The target is an Asp23/Gls24 family envelope stress response protein from Rhodococcus.

Target sequence: MNPGSAAQANAADLVVDAALSVPGVVGLHRGAFGEVATYLPGRRVEGVRLTDQLCAVHIVVRIPADLPAVADAVRVRVSPLVDVPVQVTIEDVHAGEREGAPS

Starting nanobody binder, numbered sequentially along the chain: EVQVVESGGGLVQPGGSLRLSCAASGFTFDSSKYVMGWYRQAPGNQHERVAIILPGDYTVYPDSVKGRFTISRDNAKNTGYLQMNSLKSEDTAVYYCAALNPKTDEYYYWGQGTQVTVSS

A model of the two together, with the target as the first chain:
């Protein structure tokens, strides 16, 4: 066991990984004022607010997309990582790159 | 006691392949509960995660290895794997396996590492 390296796990970091694993999710969103975050020693995890009562995950999704399906996929993949209910909010959408489309 | 032990490292030429193994003991890989990851560290550098497999077997890779490295696990053999293809000199490092149940563990369980050297 090597606890002195970057060994400390945090569920909030894993929640970010799970969200980013979902096709169509292009990023996490910290809220308009940075209020969606989990605070850790010396850093914070933006886009995830993990408490002992709730895991709030705020994401940015590439469109076109089935937005409810993307949010549900995030919820499904995050749920095994935490012991609290998971709320997924789509804060923003990004238009995808349109191949060959003129600007 | 929970332990993981890496094996399969060695010397390989650029463009070559290696498969690393991560043998677990003291727990059973349960793909519904455990996270497993592979990290690497070259001398003088901070360690870098090169793969993670999440409950449900969803995977995440950094751009530096995406398409070349594949993480997997075989619960029947209680073993995780990292398949490394198209190896480059920049991949030279000590590779570590790490395991965690995110609901019960505060720290990853790390192995002692296995050396991978990519050199002509």
């Amino acid at each position: 066991m090597n606890p002195g390296s970057a060994a400390q796990a945090n569920a909030a970091d894993l929640v970010v990984d799970a969200a980013l694993s979902v096709p169509g999710v292009v990023g996490l969103h910290r809220g308009a004022f940075g209020e969606v975050a989990t605070y850790l020693p010396g850093r914070r995890v933006e886009g995830v607010r993990l408490t002992d009562q709730l895991c709030a995950v705020h994401i940015v999704v590439r469109i076109p997309a089935d937005l409810p399906a993307v949010a549900d996929a995030v919820r499904v993949r995050v749920s095994p990582l935490v012991d609290v209910p998971v709320q997924v909010t789509i804060e923003d959408v990004h238009a995808g790159e349109r191949e060959g489309a003129p600007s | 006691e929970v332990q993981v032990v890496e094996s399969g490292g060695g010397l390989v030429q650029p463009g070559g392949s290696l498969r690393l193994s991560c043998a677990a003991s003291g727990f059973t890989f349960d793909s519904s509960k455990y996270v497993m990851g592979w990290y690497r560290q070259a001398p003088g550098n901070q360690h870098e995660r090169v793969a993670i497999i999440l409950p449900g077997d969803y995977t995440v890779y950094p751009d530096s290895v995406k398409g070349r490295f594949t993480i997997s696990r075989d619960n029947a053999k209680n073993t995780g794997y990292l398949q490394m293809n198209s190896l480059k000199s920049e991949d030279t490092a000590v590779y570590y396996c790490a395991a965690l149940n995110p609901k019960t563990d505060e720290y990853y369980y790390w192995g002692q590492g296995t050396q991978v050297t990519v050199s002509s």

All structures and binding outcomes here are predicted by computation, not measured.

## Variant 1: positions 100 and 108

With phenylalanine in place of Leu100 and asparagine in place of Tyr108, predicted affinity stands about level with that of the starting binder, our template. Both swaps lie in CDR3. Phe100 keeps leucine's contact with target Ala9 and adds Leu14, while Asn108 gives up Ala9 and only grazes Gln8. Binder Lys103 also loses a hydrogen bond to the target backbone. Gains and losses may cancel, and neither swap is kept.

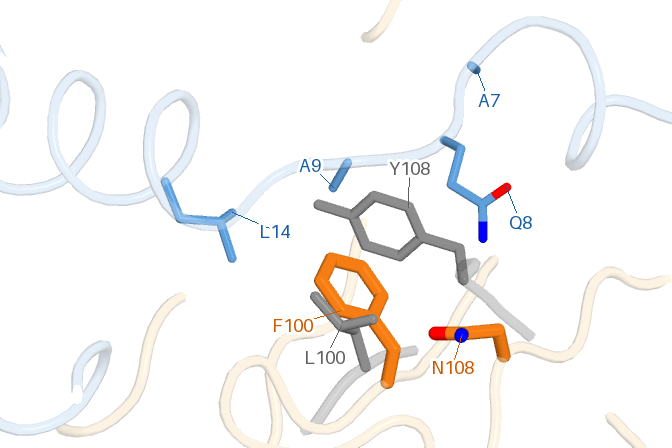
Phe100 and Asn108 near target Gln8, Ala9 and Leu14, with old side chains in gray, new ones in orange and target residues in blue. Throughout, dashed lines are the polar contacts of just the one model drawn; a bond that most other predictions lack is treated as absent in the text.

## Variant 2: positions 58 and 100

Introducing leucine in place of Tyr58 and tyrosine in place of Leu100 sharply decreases predicted affinity. In the template, Tyr58 of CDR2 lies against target Arg77, and Leu100 against target Ala9. The variant cannot be placed reliably on the target, so there are no new contacts to interpret, and it is dropped.

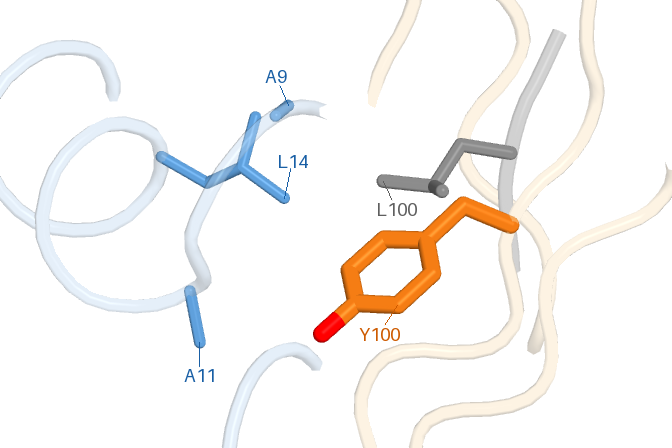
Tyrosine in place of Leu100, near target Ala9, Ala11 and Leu14.

## Variant 3: positions 58 and 103

Glutamate in place of Tyr58 and tyrosine in place of Lys103 render the binder far less potent in predicted binding. Lys103, in CDR3, normally runs along target Pro80 to Asp83, hydrogen bonding to the Val82 backbone and forming a salt bridge with Asp83. No dependable complex emerges, perhaps because both that positive charge and the ring at 58 are gone. The template stays.

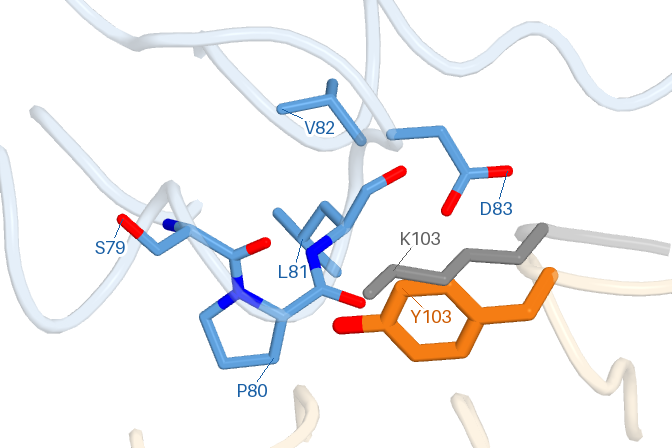
Tyrosine in place of Lys103, overlaid on the template's pose beside target Pro80 to Asp83.

## Variant 4: positions 102 and 107

With isoleucine in place of Pro102 and leucine in place of Tyr107, modelled affinity roughly matches the template's. Pro102 touches target Leu14 and Leu81, whereas isoleucine reaches only Leu81. Leu107 loses tyrosine's contact with target Gln8. Binder Leu100 and Lys103 shed contacts too, so the even result is hard to explain from this thinner CDR3 interface. Neither swap is kept.

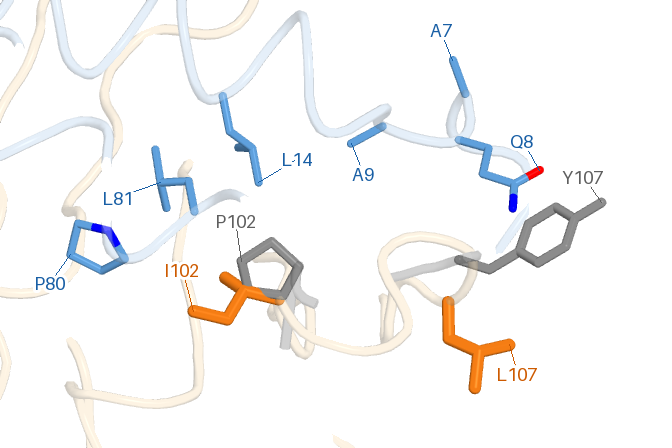
Swaps to Ile102 and Leu107, with target Gln8, Leu14 and Leu81.

## Variant 5: position 60

Introducing leucine in place of Val60 increases predicted affinity. Valine at this CDR2 position rests on Asp17 and Ser21 of a target helix. Leucine keeps both and also reaches Leu20, so its extra length probably buries more nonpolar surface. As the only swap, it earns the credit, and this variant becomes the template.

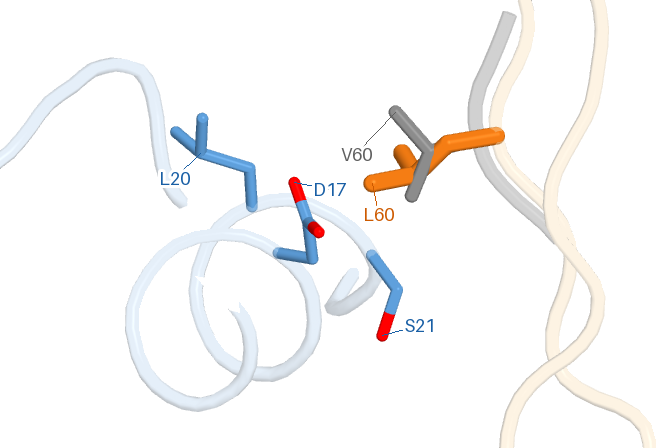
Leucine in place of Val60, beside target Asp17, Leu20 and Ser21.

## Variant 6: positions 59 and 108

Glutamine in place of Thr59 and phenylalanine in place of Tyr108 make for a far weaker predicted binder. Thr59, in CDR2, only brushes target Ser21, while Tyr108 covers target Ala7 and Ala9. Lengthening one side chain and removing the other's hydroxyl seem mild changes, yet no reliable pose results. The contacts do not explain why, and both swaps are discarded.

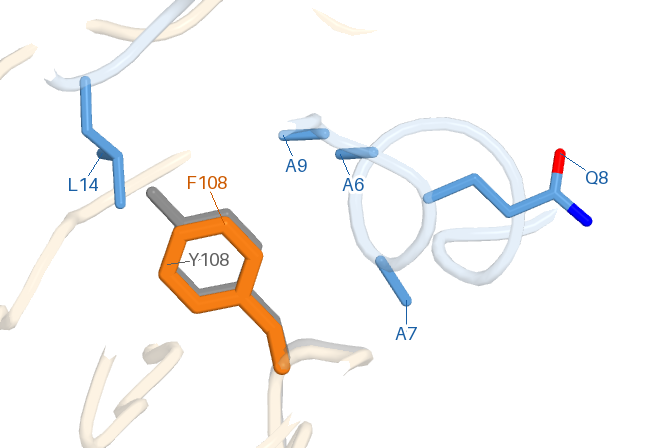
Phenylalanine in place of Tyr108, near target Ala7, Gln8 and Ala9.

## Variant 7: positions 54 and 102

With histidine in place of Leu54 and leucine in place of Pro102, computed affinity falls far below that of the template, which is retained. Leu54 of CDR2 sits on target Asp17 and Ala18, and Pro102 on target Leu81. The variant's placement is uncertain. A polar ring may fit the helix poorly, or CDR3 may miss proline's rigidity, although Ile102 is tolerated in variant 4.

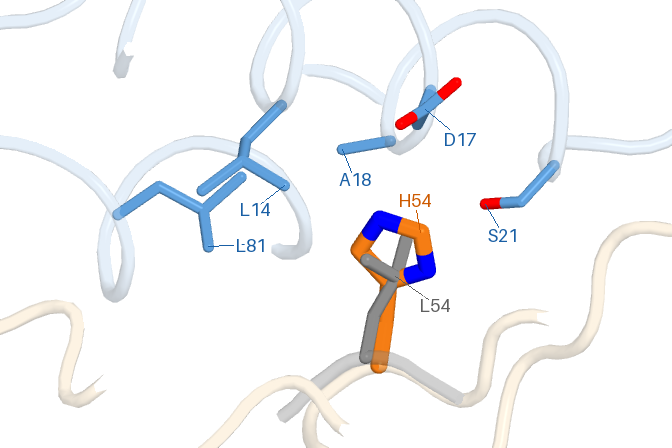
Histidine in place of Leu54, overlaid on the template's pose near target Asp17 and Ala18.

## Variant 8: positions 60 and 103

Putting valine back in place of Leu60, with arginine in place of Lys103, decreases predicted affinity. Val60 no longer reaches target Leu20. Arg103 keeps the salt bridge to target Asp83 and hydrogen bonds to the backbone of Ser79 and Val82, but leaves Leu81. Undoing the gain of variant 5 could account for the decline by itself. The template is unchanged.

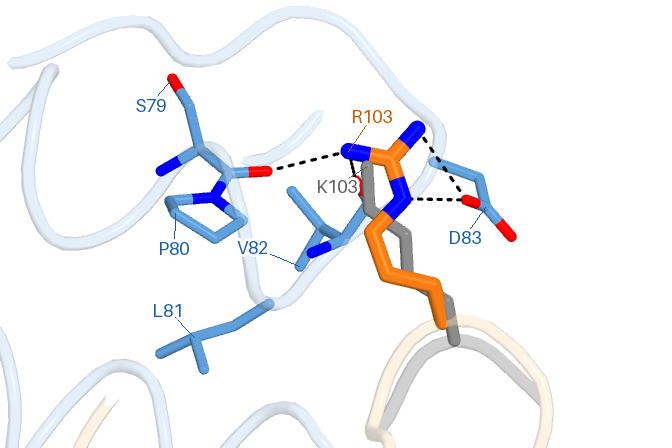
Arginine in place of Lys103, beside target Ser79 to Asp83.

## Variant 9: positions 58 and 102

Glutamate in place of Tyr58 and tryptophan in place of Pro102 leave the binder much less potent in modelled binding. No convincing complex forms, and neither is kept. Glutamate might seem a natural partner for target Arg77, but it lacks tyrosine's broad face, and tryptophan may be too bulky where proline meets target Leu81.

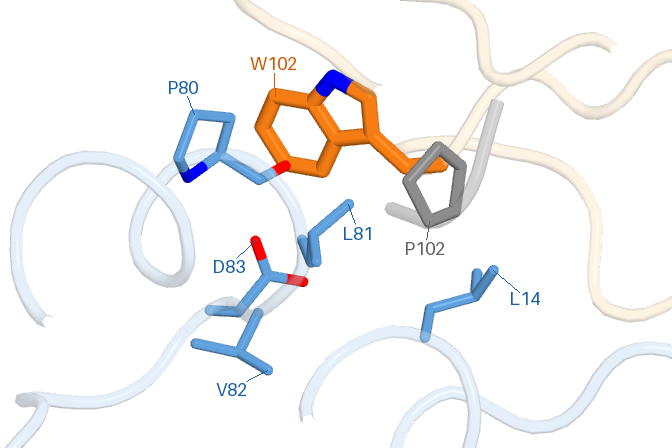
Tryptophan in place of Pro102, overlaid on the template's pose near target Leu14 and Leu81.

## Variant 10: positions 54 and 58

With valine in place of Leu54 and leucine in place of Tyr58, expected affinity stands far below the template's. Both swaps shrink CDR2 side chains, one facing target Asp17 and Ala18, the other Arg77. The variant finds no trustworthy pose and is dropped, which suggests that hydrophobicity here is not enough without suitable reach and shape.

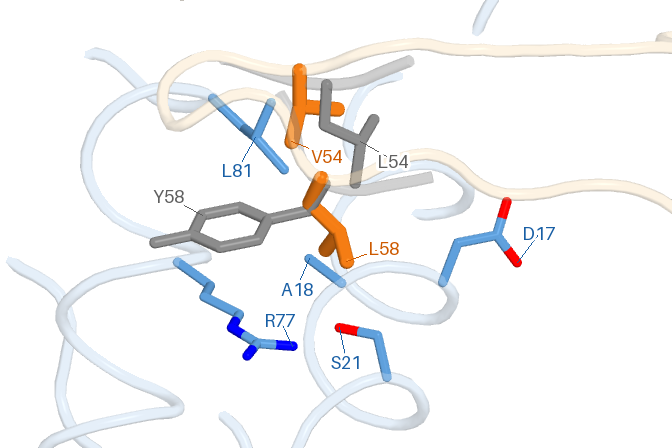
Swaps to Val54 and Leu58, with target Asp17, Ala18 and Arg77.

## Variant 11: positions 101 and 107

Introducing arginine in place of Asn101 and aspartate in place of Tyr107 raises predicted affinity. Position 101 has no stable target contact before or after. Asp107 trades tyrosine's packing against target Gln8 for a hydrogen bond to the Ala9 backbone, while binder Leu100 loses its contact with that alanine. A carboxylate suits a backbone amide, so the new bond may help, but its effect is not isolated. Both CDR3 swaps enter the template.

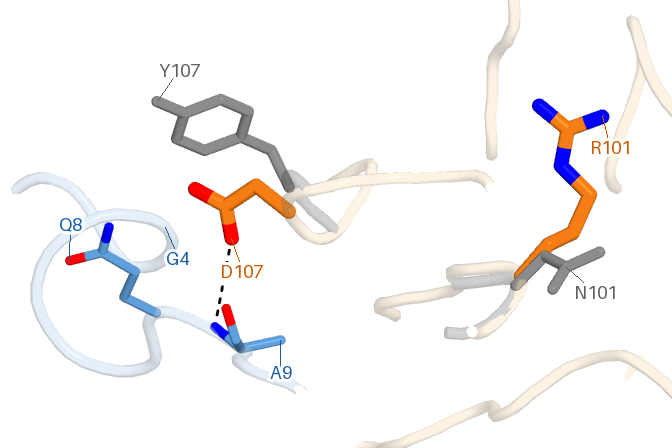
Swaps to Arg101 and Asp107, with target Gly4, Gln8 and Ala9.

## Variant 12: positions 58 and 107

Aspartate in place of Tyr58 and phenylalanine in place of Asp107 render predicted binding far weaker, with no reliable pose. Aspartate offers little surface to target Arg77, and a phenylalanine side chain cannot keep the hydrogen bond to target Ala9. Either loss may matter, and the template stays.

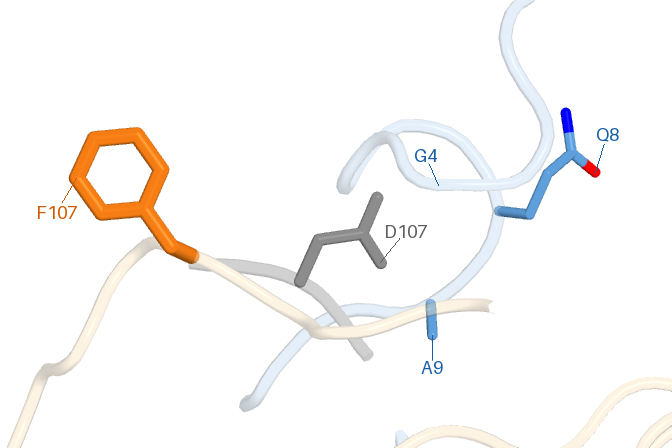
Phenylalanine in place of Asp107, near target Gly4, Gln8 and Ala9.

## Variant 13: positions 58 and 60

With tryptophan in place of Tyr58 and serine in place of Leu60, predicted affinity stands below the template's. Trp58 still lies against target Arg77. Ser60 hydrogen bonds to target Asp17 but abandons Leu20 and Ser21, and the binder's framework residues Gln41 and His47 lose target Met1. The new polar bond may not repay the lost packing. Neither swap is kept.

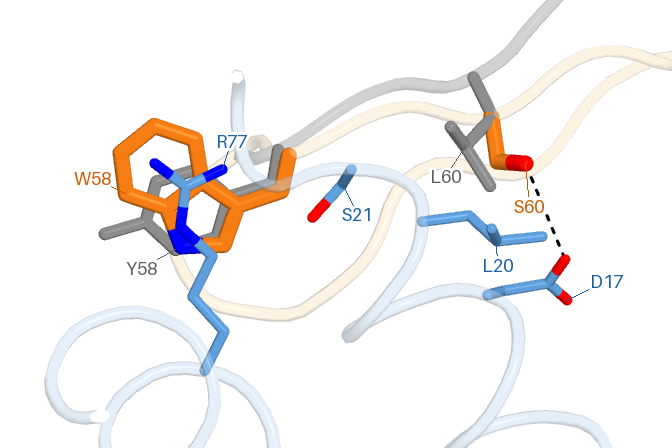
Swaps to Trp58 and Ser60, with target Asp17, Leu20, Ser21 and Arg77.

## Variant 14: positions 34 and 106

Introducing leucine in place of Tyr34 and asparagine in place of Glu106 increases computed affinity. Position 34, in CDR1, makes no lasting target contact in either form, and position 106, in CDR3, only skims target Ala9. Binder Gln41 and His47 again lose target Met1, so that contact appears dispensable. The contacts leave the gain unexplained, but both swaps are carried forward.

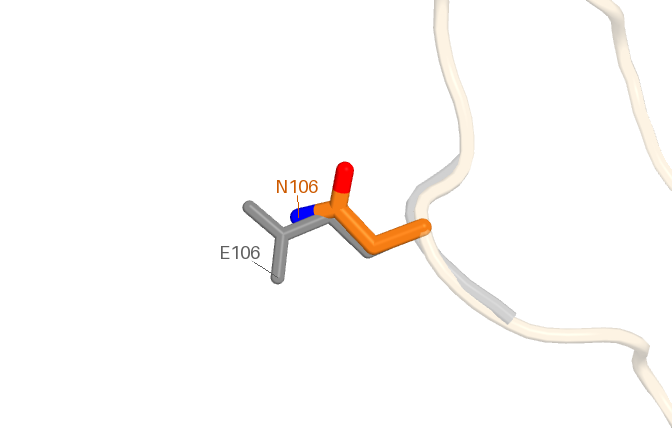
Asparagine in place of Glu106, with no target residue close enough to draw.

## Variant 15: positions 29 and 103

Serine in place of Phe29 and arginine in place of Lys103 render the binder more potent in predicted binding. Neither residue at 29, in CDR1, steadily touches the target. In this template Lys103 lies along target Pro80 to Asp83 without its earlier salt bridge. Arg103 gives up Pro80 but restores the bridge to Asp83. Binder Leu100 also gains target Leu14, and binder Tyr108 gains target Ala7.

The charge pair plausibly helps, though Ser29 may contribute. Note that Leu60 is present here, unlike in variant 8. Both swaps join the template.

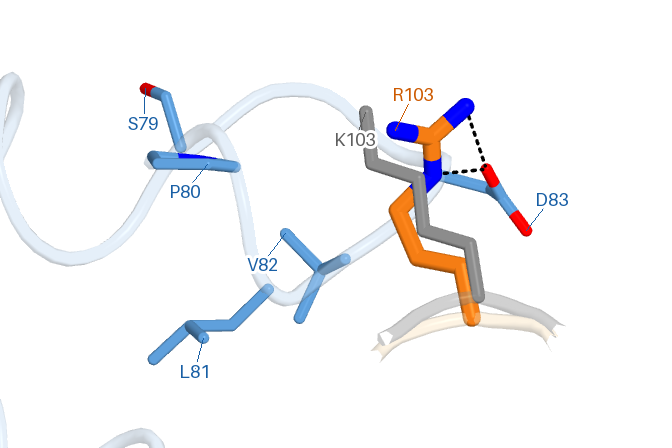
Arginine in place of Lys103, with target Leu81, Val82 and Asp83.

## Variant 16: positions 59 and 103

With glutamine in place of Thr59 and asparagine in place of Arg103, modelled affinity drops far below the template's. Gln59 loses threonine's faint touch on target Ser21. Asn103 hydrogen bonds to the target backbone at Pro80, Val82 and Asp83, but loses Leu81 and the salt bridge, and binder Tyr108 leaves target Ala7. Neutral bonds may be a poor substitute for charge, although Gln59 also features in the steep decline of variant 6. Both swaps are dropped.

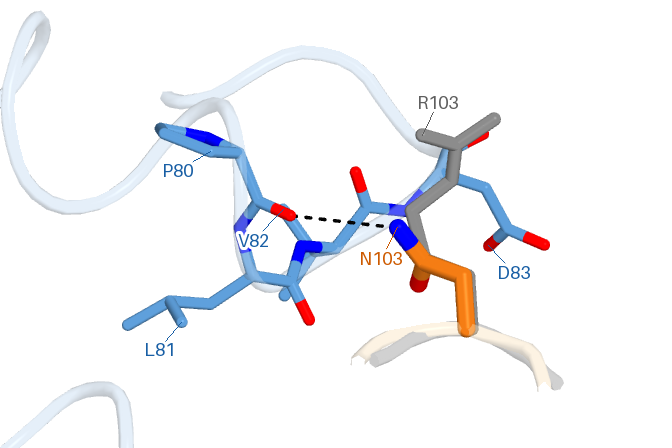
Asparagine in place of Arg103, beside target Pro80 to Asp83.

## Variant 17: positions 58 and 60

Introducing histidine in place of Tyr58 and threonine in place of Leu60 greatly decreases predicted affinity. His58 touches and hydrogen bonds to target Arg77, and Thr60 retains target Asp17, Leu20 and Ser21. Binder Asp107 gains contacts with target Gln8 and Ala9, while binder Pro55 and Tyr108 lose target Pro80 and Ala7, respectively. Smaller side chains may bury less surface, but the contacts hardly explain so large a fall. The template stays.

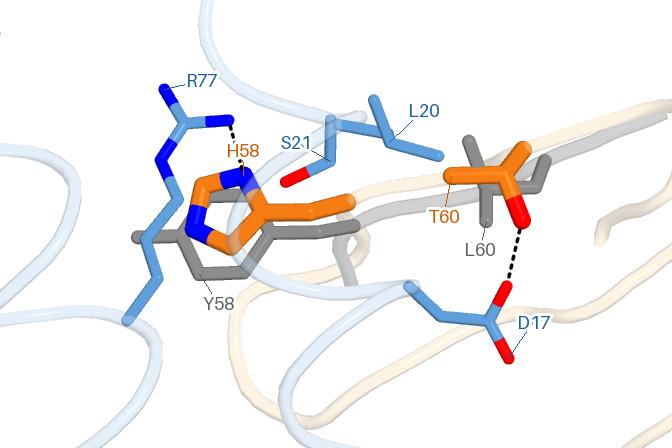
Swaps to His58 and Thr60, with target Asp17, Leu20, Ser21 and Arg77.

## Variant 18: position 58

Glutamine in place of Tyr58 renders the binder far less potent in computed binding. This swap alone is enough to lose a dependable pose, and it is not kept. The likely reason is that a flexible amide cannot replace the flat aromatic surface that tyrosine presents to target Arg77.

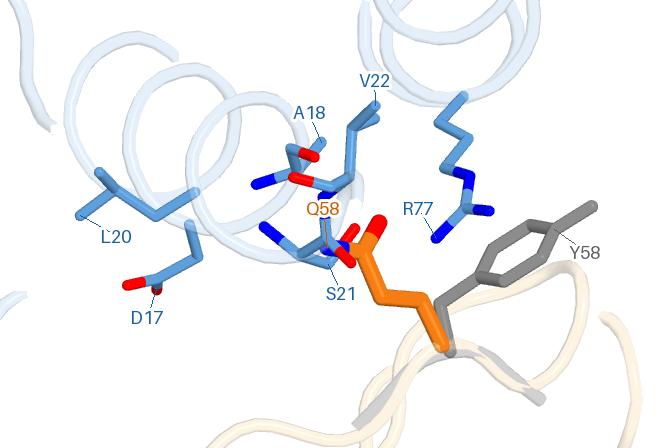
Glutamine in place of Tyr58, overlaid on the template's pose near target Ser21 and Arg77.

## Variant 19: positions 103 and 107

With glutamate in place of Arg103 and proline in place of Asp107, predicted affinity stands far below the template's, and the binder's placement is unresolved. Glutamate would face the like charge of target Asp83, where arginine forms a salt bridge. Asp107 by now only grazes target Gly4 and Ala9, but proline could distort CDR3. Neither swap is kept.

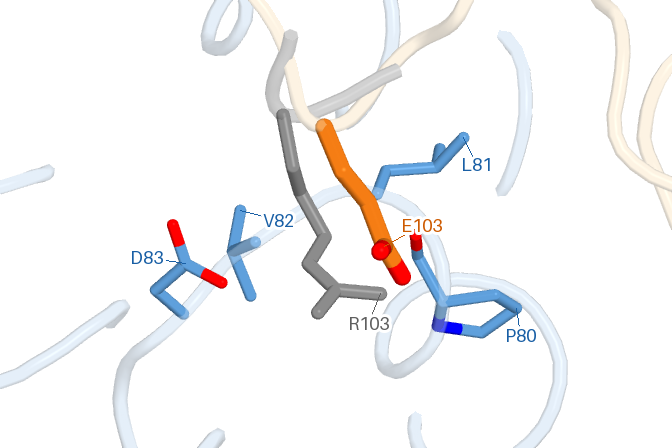
Glutamate in place of Arg103, overlaid on the template's pose beside target Pro80 to Asp83.

## What the target wants

The best design is variant 15, whose predicted binding is far better than the starting binder's and whose interface is modelled with confidence. It carries Ser29, Leu34, Leu60, Arg101, Arg103, Asn106 and Asp107.

Final sequence: EVQVVESGGGLVQPGGSLRLSCAASGFTSDSSKLVMGWYRQAPGNQHERVAIILPGDYTLYPDSVKGRFTISRDNAKNTGYLQMNSLKSEDTAVYYCAALRPRTDNDYYWGQGTQVTVSS

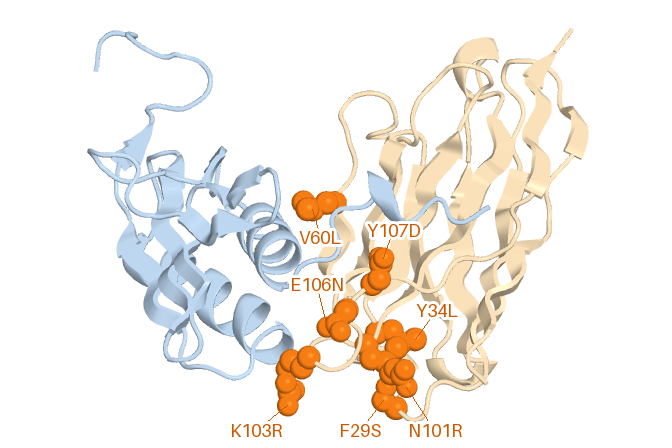
The whole final complex, with the target in pale blue, the binder in pale orange and side chains that differ from the start as orange spheres.

In CDR2, the predictions favor tyrosine at 58 against target Arg77. Every variant replacing it fares worse, although only glutamine is tested alone, and only those with another aromatic ring keep a reliable pose. At 60 they favor leucine, nonpolar and long enough to span target Asp17, Leu20 and Ser21. Binder Leu54 rests on the same helix, framework Arg49 pairs with target Asp17, and binder Pro55 covers target Pro80 and Leu81.

In CDR3, they favor a long, positive side chain at 103, facing target Asp83. Nonpolar packing completes the site: binder Val35 and Leu100 meet target Leu14, binder Pro102 meets target Leu81, and binder Tyr108 and framework aromatics such as Trp110 hold the target's N-terminal stretch. Positions 100, 102, 107 and 108 each tolerate a swap in at least one pairing.

The predictions argue against removing the tyrosine at 58 or shortening the side chain at 60. With less certainty, because the swaps come in pairs, they also disfavor a neutral or acidic residue at 103, replacing Leu54, and glutamine at 59.